# Fitting a helical minibinder to gamma-glutamylcyclotransferase

This site on a bacterial gamma-glutamylcyclotransferase poses a problem of shape and solvation. Its helices present phenylalanine, leucine and methionine, interspersed with polar and charged residues, and a binder has to cover the nonpolar surface without leaving polar groups buried and unpaired. All structures and effects described here are computed predictions and may not reflect real binding.

Target sequence: MNKKYYFAYGSCTNVESFKNTMRKVGYEDKFHICGVGILSDYRLAFTRNSCNWKGGVLDIVESPRDYVLGVVYEIPEEAISAIDAREGAPTYYKRIDKIKVELGHDQIETFTYTVVDKHMDEIEPSEKYFDVVYSGMGHRFPADYINEYLINHCKQRFGKSFVKTPQNKLYHDYEKPKTEFMRLNPEFYELLKQMALFFGDDNNKAETVKPTPEMFRLLAKCAEAAARGELDFGHMIPREMYNRLASEFQRISGVRVKSL

Starting binder: ELITKKEVKKAVKKFVKDVKKIYKENKDKGDGKKLYDKIMEKLEELEEKLSKYPDKPIAKFIVAALKLLILGAGEGLDDVLDAIEDIL

Predicted structure:
Amino acid sequence: MNKKYYFAYGSCTNVESFKNTMRKVGYEDKFHICGVGILSDYRLAFTRNSCNWKGGVLDIVESPRDYVLGVVYEIPEEAISAIDAREGAPTYYKRIDKIKVELGHDQIETFTYTVVDKHMDEIEPSEKYFDVVYSGMGHRFPADYINEYLINHCKQRFGKSFVKTPQNKLYHDYEKPKTEFMRLNPEFYELLKQMALFFGDDNNKAETVKPTPEMFRLLAKCAEAAARGELDFGHMIPREMYNRLASEFQRISGVRVKSL
Amino acid sequence: ELITKKEVKKAVKKFVKDVKKIYKENKDKGDGKKLYDKIMEKLEELEEKLSKYPDKPIAKFIVAALKLLILGAGEGLDDVLDAIEDIL
């Protein structure tokens, strides 16, 4: 069975919503969540009005130095037509084949969708659509991404503050740094939030969750900060212990950490 | 024998309690090497337990994250341990 990689940045970041689409064509048990991918030099925008969603729906537009996070699904090639149908392709969205995204330390070839006729003034999403996207992103994406590229974007473009009840109470409790250490070291706060996603998922999805590119980058950033003494551990451990920590981190993550 | 997610959670809870006790008993003694060695002993014990979790990359990530959080905390270790305990 030939496999393809689907990069989902909108409502299909909600795995339950995506499962429903796959169920309709008998592929509910035939897909795999590979992790969170990064599409560089694009940003989110609400460029199309959807009659089904009763408001603006997400798109990607080229934007140098910006990025889009998405869930990468591995699916049978035969299932692509179900996703085309969900996206109203080729009429409302067009499929982009061979779009490269970063997953872990690899560049992988994916397909995704973009709006055919873009309304660049943007169209406010319905509350229902926003809830589906927010729920999908909230489980897997960093809060800084969601705040900047979804919540603040909607506030700036539409004057709308979508105030939502958190999908996971533990994750909501970590929206702000809990300690002075974490306020001064935001990458360590992100490490804590990634662990909270693992421990807070009671649906056993954590057994299938794989480390994301952000988790590897966070580990690398924390290890480099520790190596340079930017973290206050010089009174706690000798600097020569840094090389052991950096080596262990590199072994686990595959990310090279510059030694002192 | 393999362990479950609940058993990982319990192991990390015990680890946090053990490190809090070690820190409380040693933070005012001025021997950072001794404090470090005692904490690393508990990290090695935790790593051995978590090595039995089926998803090895996740287990290794959790251990690496705990090492970085705890060893990078310095004088903020109390606060970091409380934050870790809060997610369990």
């Amino acid at each position: 069975m030939n496999k393809k990689y689907y990069f989902a940045y909108g409502s299909c970041t909600n795995v339950e919503s995506f499962k429903n689409t796959m169920r309709k064509v008998g592929y509910e048990d035939k897909f795999h969540i590979c992790g969170v991918g990064i599409l560089s030099d694009y940003r989110l925008a609400f460029t199309r009005n959807s009659c089904n969603w009763k408001g603006g729906v997400l798109d990607i537009v080229e934007s140098p130095r910006d990025y889009v996070l998405g869930v990468v699904y591995e699916i049978p090639e035969e299932a692509i037509s179900a996703i085309d149908a969900r996206e109203g392709a080729p009429t409302y969205y067009k499929r982009i084949d061979k779009i490269k995204v970063e997953l872990g330390h690899d560049q992988i070839e994916t397909f995704t969708y973009t709006v055919v006729d873009k309304h660049m003034d943007e169209i406010e999403p319905s509350e229902k659509y926003f809830d589906v996207v927010y729920s999908g992103m909230g489980h897997r994406f960093p809060a800084d991404y969601i705040n900047e590229y979804l919540i603040n974007h909607c506030k700036q473009r539409f004057g709308k503050s979508f105030v939502k009840t958190p999908q996971n109470k533990l994750y909501h409790d970590y929206e702000k740094p809990k300690t002075e250490f974490m306020r001064l070291n935001p990458e360590f706060y992100e490490l804590l939030k990634q662990m909270a996603l693992f421990f807070g998922d009671d649906n056993n999805k954590a057994e299938t969750v794989k480390p994301t590119p952000e988790m590897f980058r966070l580990l690398a950033k924390c290890a480099e900060a520790a190596a340079r003494g930017e973290l206050d551990f010089g009174h706690m451990i000798p600097r020569e212990m840094y090389n052991r920590l950096a080596s262990e981190f590199q072994r686990i993550s595959g990310v090279r950490v510059k030694s002192l | 024998e393999l362990i479950t997610k609940k058993e990982v959670k319990k192991a990390v809870k015990k680890f946090v309690k053990d490190v809090k006790k070690i820190y409380k008993e040693n933070k005012d003694k001025g021997d950072g090497k001794k404090l470090y060695d005692k904490i690393m002993e508990k990290l090695e014990e935790l790593e051995e337990k978590l090595s039995k979790y089926p998803d090895k990359p996740i287990a290794k990530f959790i251990v690496a994250a705990l090492k970085l959080l705890i060893l990078g905390a310095g004088e903020g270790l109390d606060d970091v341990l409380d934050a870790i305990e809060d997610i369990l």

The binder has 88 residues, and every residue named with a higher number belongs to the target. Each variant is made from the baseline, the best design so far, and compared with it.

## 1. Position 76

Phenylalanine in place of Gly76 is expected to leave affinity about the same. The loop glycine has no stable partner, while the ring rests on the target's Phe181. The added contact brings no evident benefit, so the starting design remains the baseline.

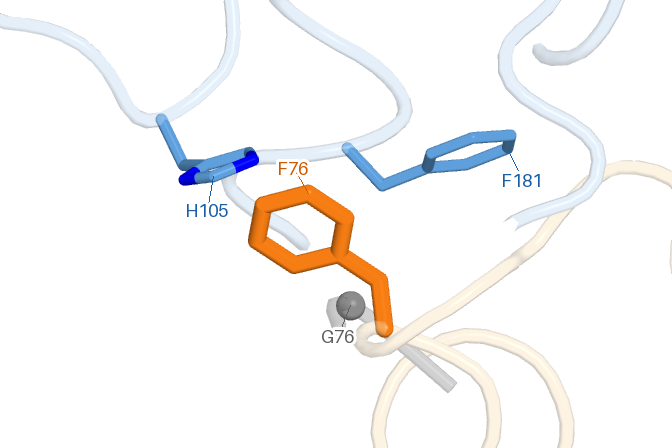
Phenylalanine in place of Gly76 near His105 and Phe181, with the old residue gray, the new orange and the target's residues blue. Throughout, dashed lines are the polar contacts of just the one model drawn; the text follows the consensus of the predictions, so the two can differ.

## 2. Positions 64 and 68

Valine in place of Ala64 and tryptophan in place of Leu68 are expected to reduce affinity. In the baseline's helix 3, Ala64 meets Leu219, and Leu68 sits among Phe188, Leu191, Cys222 and Ala223. The variant cannot be placed reliably, perhaps because the added bulk overfills this hydrophobic patch.

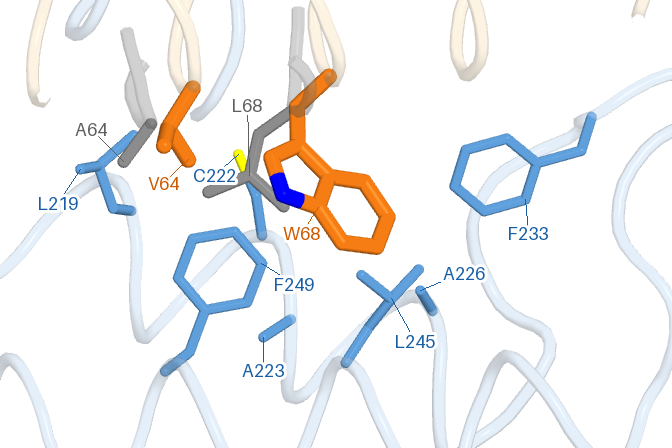
Valine in place of Ala64 and tryptophan in place of Leu68, with the target's Leu219, Cys222, Ala223 and Phe249.

## 3. Positions 61 and 71

With leucine in place of Phe61 and asparagine in place of Leu71, expected affinity falls. Phe61 lies against Leu191, Gln194, Met215 and Leu219, whereas Leu71 only grazes Phe233 and Ile237. No dependable binding mode emerges. Losing the well-packed ring is a plausible cause, though the asparagine may contribute.

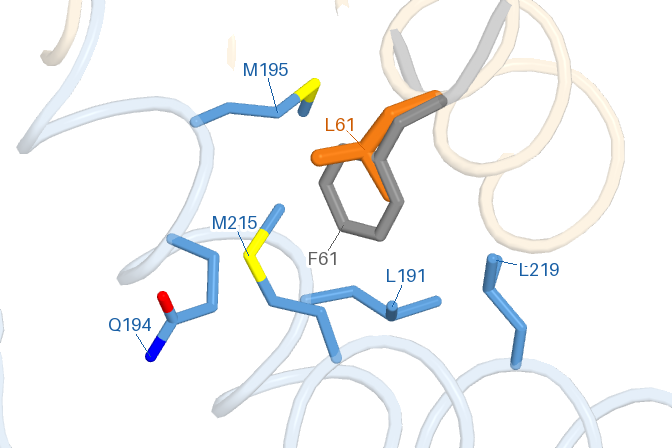
Leucine in place of Phe61, overlaid on the baseline pose beside Leu191, Gln194, Met215 and Leu219.

## 4. Positions 12, 68 and 88

Threonine in place of Val12, asparagine in place of Leu68 and aspartate in place of Leu88 together reduce predicted affinity. Val12 and Leu88 both cover Phe199, and Leu68 occupies the patch around Leu191. All three become polar or charged, which probably makes burial costly, and the variant's placement is uncertain.

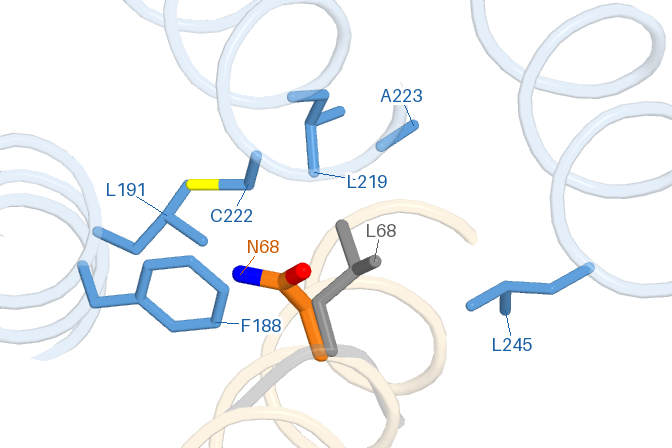
Asparagine in place of Leu68, overlaid on the baseline pose among Phe188, Leu191, Cys222 and Ala223.

## 5. Positions 5 and 86

Aspartate in place of Lys5, paired with tyrosine in place of Asp86, is expected to reduce affinity. Lys5 leans on Phe198 and hydrogen-bonds to its backbone, while Asp86 hardly reaches Tyr174. A short carboxylate may be unable to do the lysine's job, but there is no trustworthy pose to confirm this.

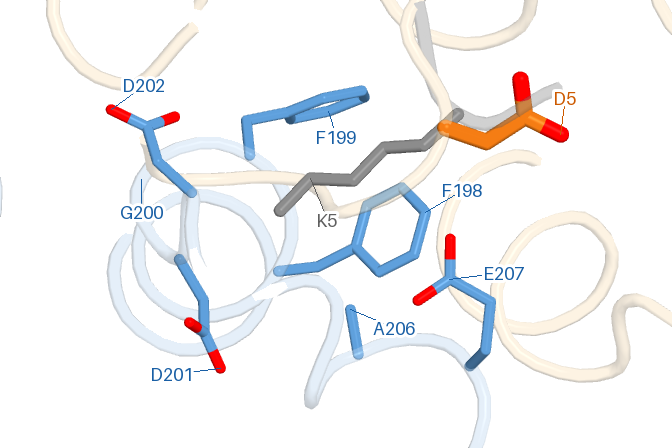
Aspartate in place of Lys5, overlaid on the baseline pose near Phe198, Asp201, Asp202 and Glu207.

## 6. Positions 1, 58 and 61

Serine in place of Glu1, valine in place of Ile58 and tyrosine in place of Phe61 are expected to enhance affinity, and all three enter the baseline. Position 1 has no lasting contact either way, and Val58 keeps Phe198 and Pro211. Tyr61 hydrogen-bonds to Gln194, retains Met215 and Leu219, and trades Leu191 for Phe198, Pro211 and Phe216.

Elsewhere, the binder's Asp55 gains a salt bridge to Lys210, and Tyr53 leaves Phe198. A ring with a polar tip seems well suited to a hydrophobic pocket containing a glutamine, although the tyrosine is not tested alone.

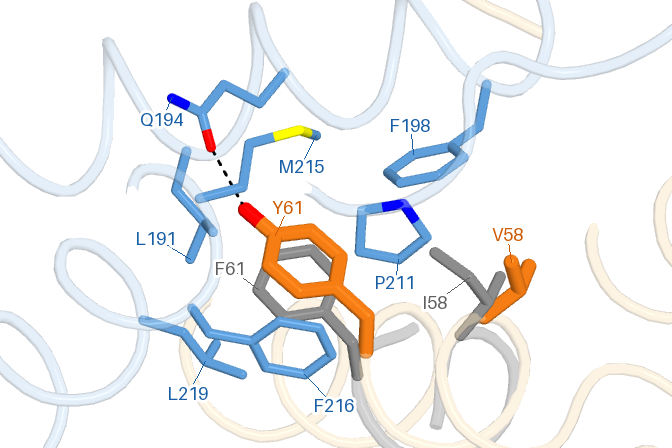
Tyrosine in place of Phe61 and valine in place of Ile58 near Gln194, Phe198 and Pro211, with the old binder overlaid on the new pose.

## 7. Positions 55 and 61

Proline in place of Asp55 and arginine in place of Tyr61 lower the expected affinity. The Lys210 salt bridge and Gln194 hydrogen bond both disappear. The binder shifts, with Arg61 reaching Ala206, Ile252 and the backbone of Val209, and Val58 losing Pro211. The tyrosine's largely nonpolar pocket probably suits a charge poorly.

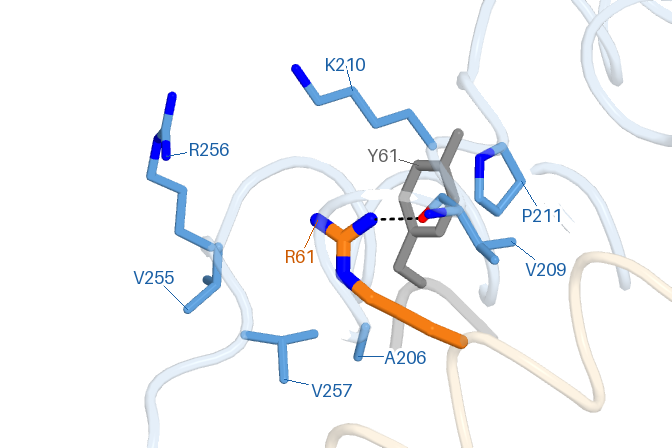
Arginine in place of Tyr61, with the target's Ala206, Val209, Lys210 and Pro211.

## 8. Position 9

Leucine in place of Lys9 is expected to reduce affinity. Both side chains lie against Phe199 from helix 1, so the contacts do not explain the loss.

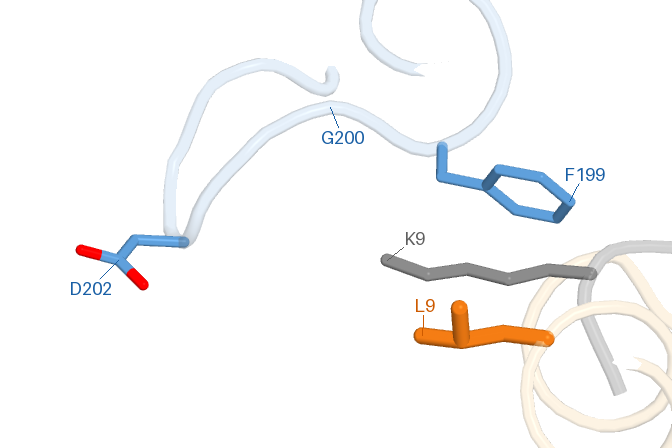
Leucine in place of Lys9, beside Phe199, Gly200 and Asp202.

## 9. Positions 61, 68 and 80

With phenylalanine in place of both Tyr61 and Leu68, and isoleucine in place of Val80, predicted affinity drops. Phe61 keeps most of the tyrosine's neighbors but cannot hydrogen-bond to Gln194. Phe68 gains Leu231 and loses Leu219 and Ala223. Ile80 reaches Phe181 and Phe188, where valine only brushed Met182. The new packing apparently fails to offset the losses.

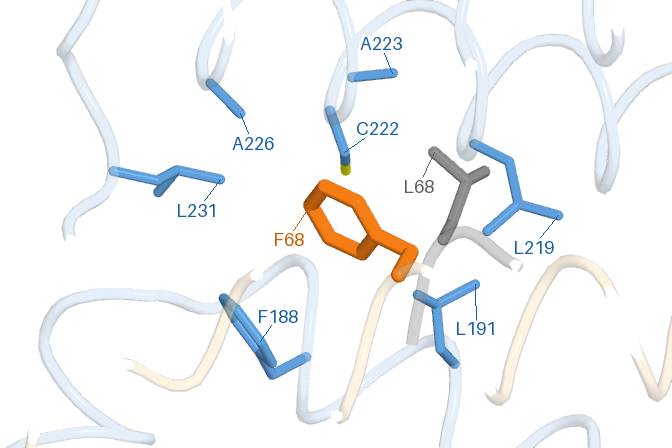
Phenylalanine in place of Leu68, among Phe188, Leu191, Cys222 and Leu231.

## 10. Positions 47, 65 and 73

Tyrosine in place of Glu47, isoleucine in place of Ala65 and methionine in place of Ala73 are expected to reduce affinity sharply. Glu47 has no regular partner and Ala73 skims Phe181, but Ala65 sits directly against Leu191 and Met195. Crowding there is one possible reason that no convincing complex is found.

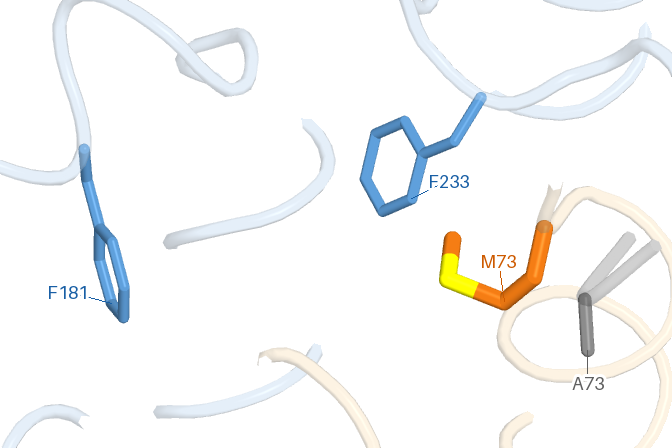
Methionine in place of Ala73, near Phe181 and Phe233.

## 11. Positions 47 and 62

Leucine in place of Glu47 with valine in place of Ile62 reduces expected affinity. Position 47 still makes no consistent contact. Val62 touches Phe198 where isoleucine touched Phe199, and the binder's Lys5 gains a salt bridge to Asp202. Poorer coverage of Phe199 may outweigh that gain.

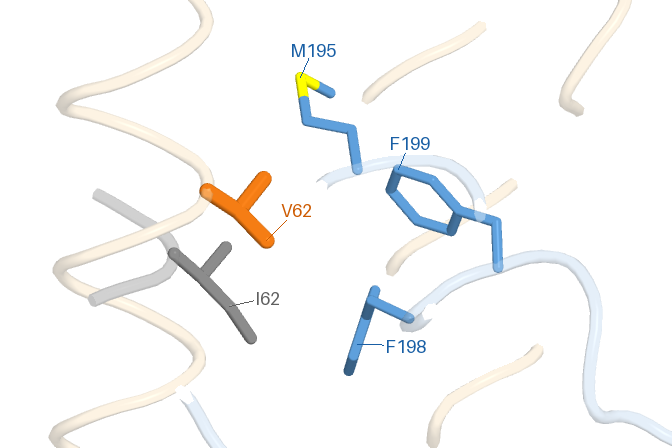
Valine in place of Ile62, beside Met195, Phe198 and Phe199.

## 12. Position 68

Aspartate in place of Leu68 is expected to reduce affinity greatly. In this baseline the leucine is surrounded by Phe188, Leu191, Leu219, Cys222, Ala223 and Phe249, and the variant has no credible pose. This single mutation probably reflects the cost of stripping water from a carboxylate in a pocket with no countercharge.

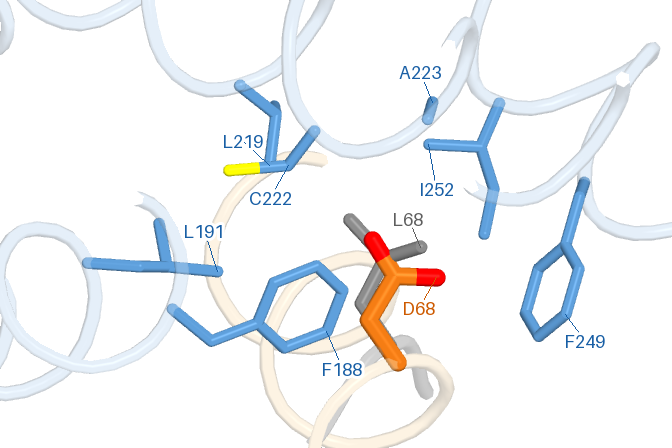
Aspartate in place of Leu68, overlaid on the baseline pose among Phe188, Leu191, Leu219 and Phe249.

## 13. Positions 5 and 72

Tyrosine in place of Lys5 and serine in place of Gly72 enhance predicted affinity, and both are carried forward. Tyr5 keeps the hydrogen bond to the Phe198 backbone and also packs against that residue, giving up the lysine's contacts with Ala206 and Glu207. Gly72 made only glancing contacts, whereas Ser72 meets Phe188, which Leu68 relinquishes. Either mutation could be improving the fit.

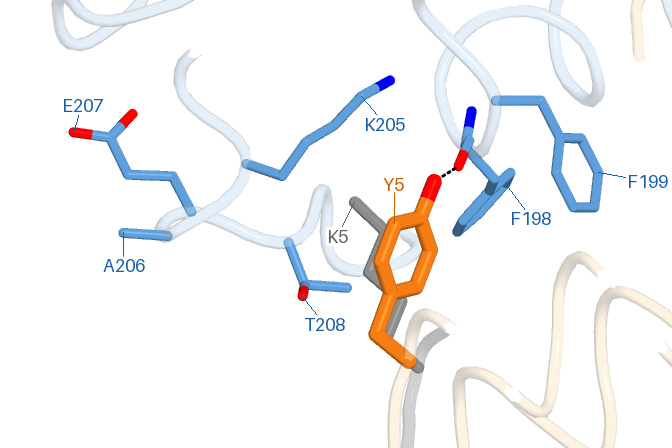
Tyrosine in place of Lys5, near Phe198, Phe199, Ala206 and Glu207.

## 14. Positions 64, 75 and 79

Phenylalanine in place of Ala64, asparagine in place of Glu75 and tyrosine in place of Asp79 bring a large reduction in expected affinity. Phe64 keeps Leu219 but exchanges Ile252 for Leu245 and Phe249. Asn75 loses His235, and Tyr79 contacts Pro177 instead of Thr179. The whole binder shifts, possibly pushed by the large ring at position 64.

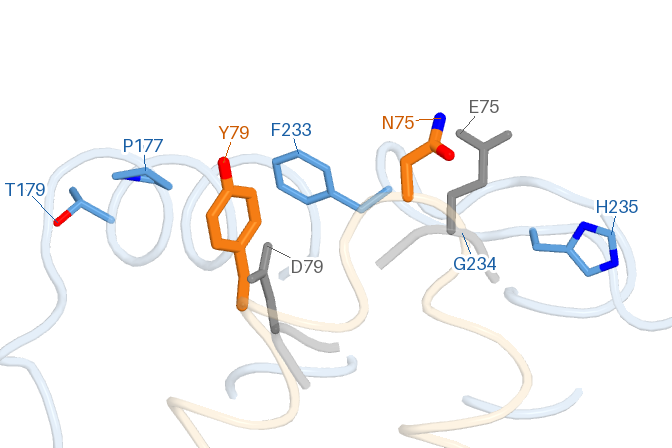
Asparagine in place of Glu75 and tyrosine in place of Asp79, with Pro177, Thr179, Phe233 and His235.

## 15. Position 32

Lysine in place of Gly32 is expected to enhance affinity and joins the baseline. The glycine lightly brushes Met236 and Pro238, the lysine has no persistent partner, and the binder's Tyr36 loses Leu245. These contacts do not account for the gain. Lysine favors helices more than glycine does, so it may steady helix 2.

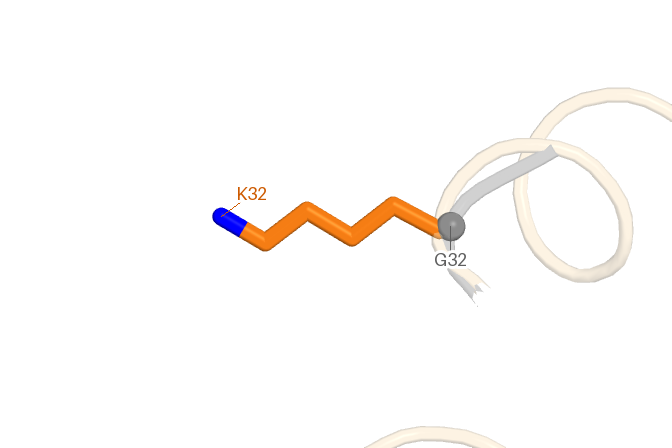
Lysine in place of Gly32, with the old binder overlaid on the new pose and no target residue close enough to draw.

## 16. Positions 53, 62 and 83

Isoleucine in place of Tyr53, leucine in place of Ile62 and asparagine in place of Ala83 are expected to reduce affinity severely. Position 53 loses a marginal contact with Glu207, and Leu62 keeps Phe198 and Phe199. Asn83 presses a polar amide against Met182 and Leu192, which alanine only grazed. That mismatch may contribute, as may the loss of Tyr5's hydrogen bond to Phe198.

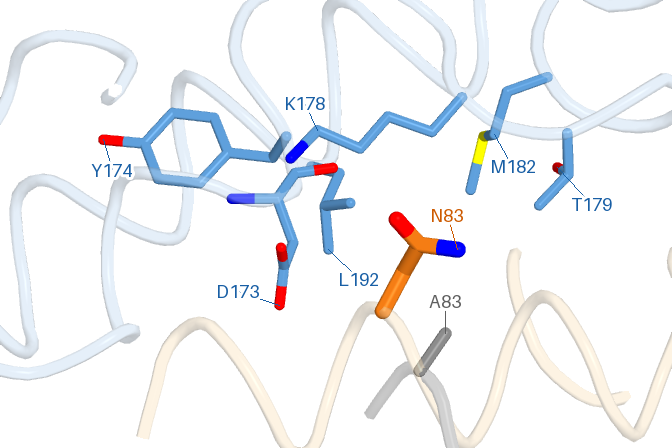
Asparagine in place of Ala83, near Lys178, Thr179, Met182 and Leu192.

## What this target wants

Variant 15 is the best design, with predicted affinity far above that of the start. It carries Ser1, Tyr5, Lys32, Val58, Tyr61 and Ser72.

Final binder: SLITYKEVKKAVKKFVKDVKKIYKENKDKGDKKKLYDKIMEKLEELEEKLSKYPDKPVAKYIVAALKLLILSAGEGLDDVLDAIEDIL

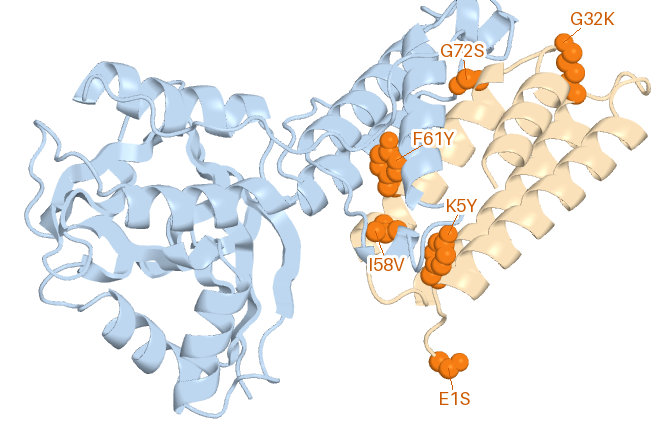
The final complex, with the target pale blue, the binder pale orange and the side chains that differ from the start as orange spheres.

The predictions favor a hydrophobic face on helix 3. Tyr61 combines aromatic packing with a hydrogen bond to Gln194, Leu68 fits against Leu191, Leu219 and Ala223, and small alanines at 64 and 65 appear to allow close approach. The target's Phe198 and Phe199 provide a second anchor, covered by Lys9, Val12, Val58, Ile62 and Leu88, with Tyr5 bonding to the Phe198 backbone. Salt bridges join Asp55 to Lys210 and Lys60 to Glu248.

Single mutations favor lysine over glycine at 32, lysine over leucine at 9 and, most strongly, leucine over aspartate at 68. With less certainty, the combined mutations argue for keeping Tyr61 and Ile62, and for avoiding extra bulk at 64, 65 and 68 or polar replacements on the hydrophobic face.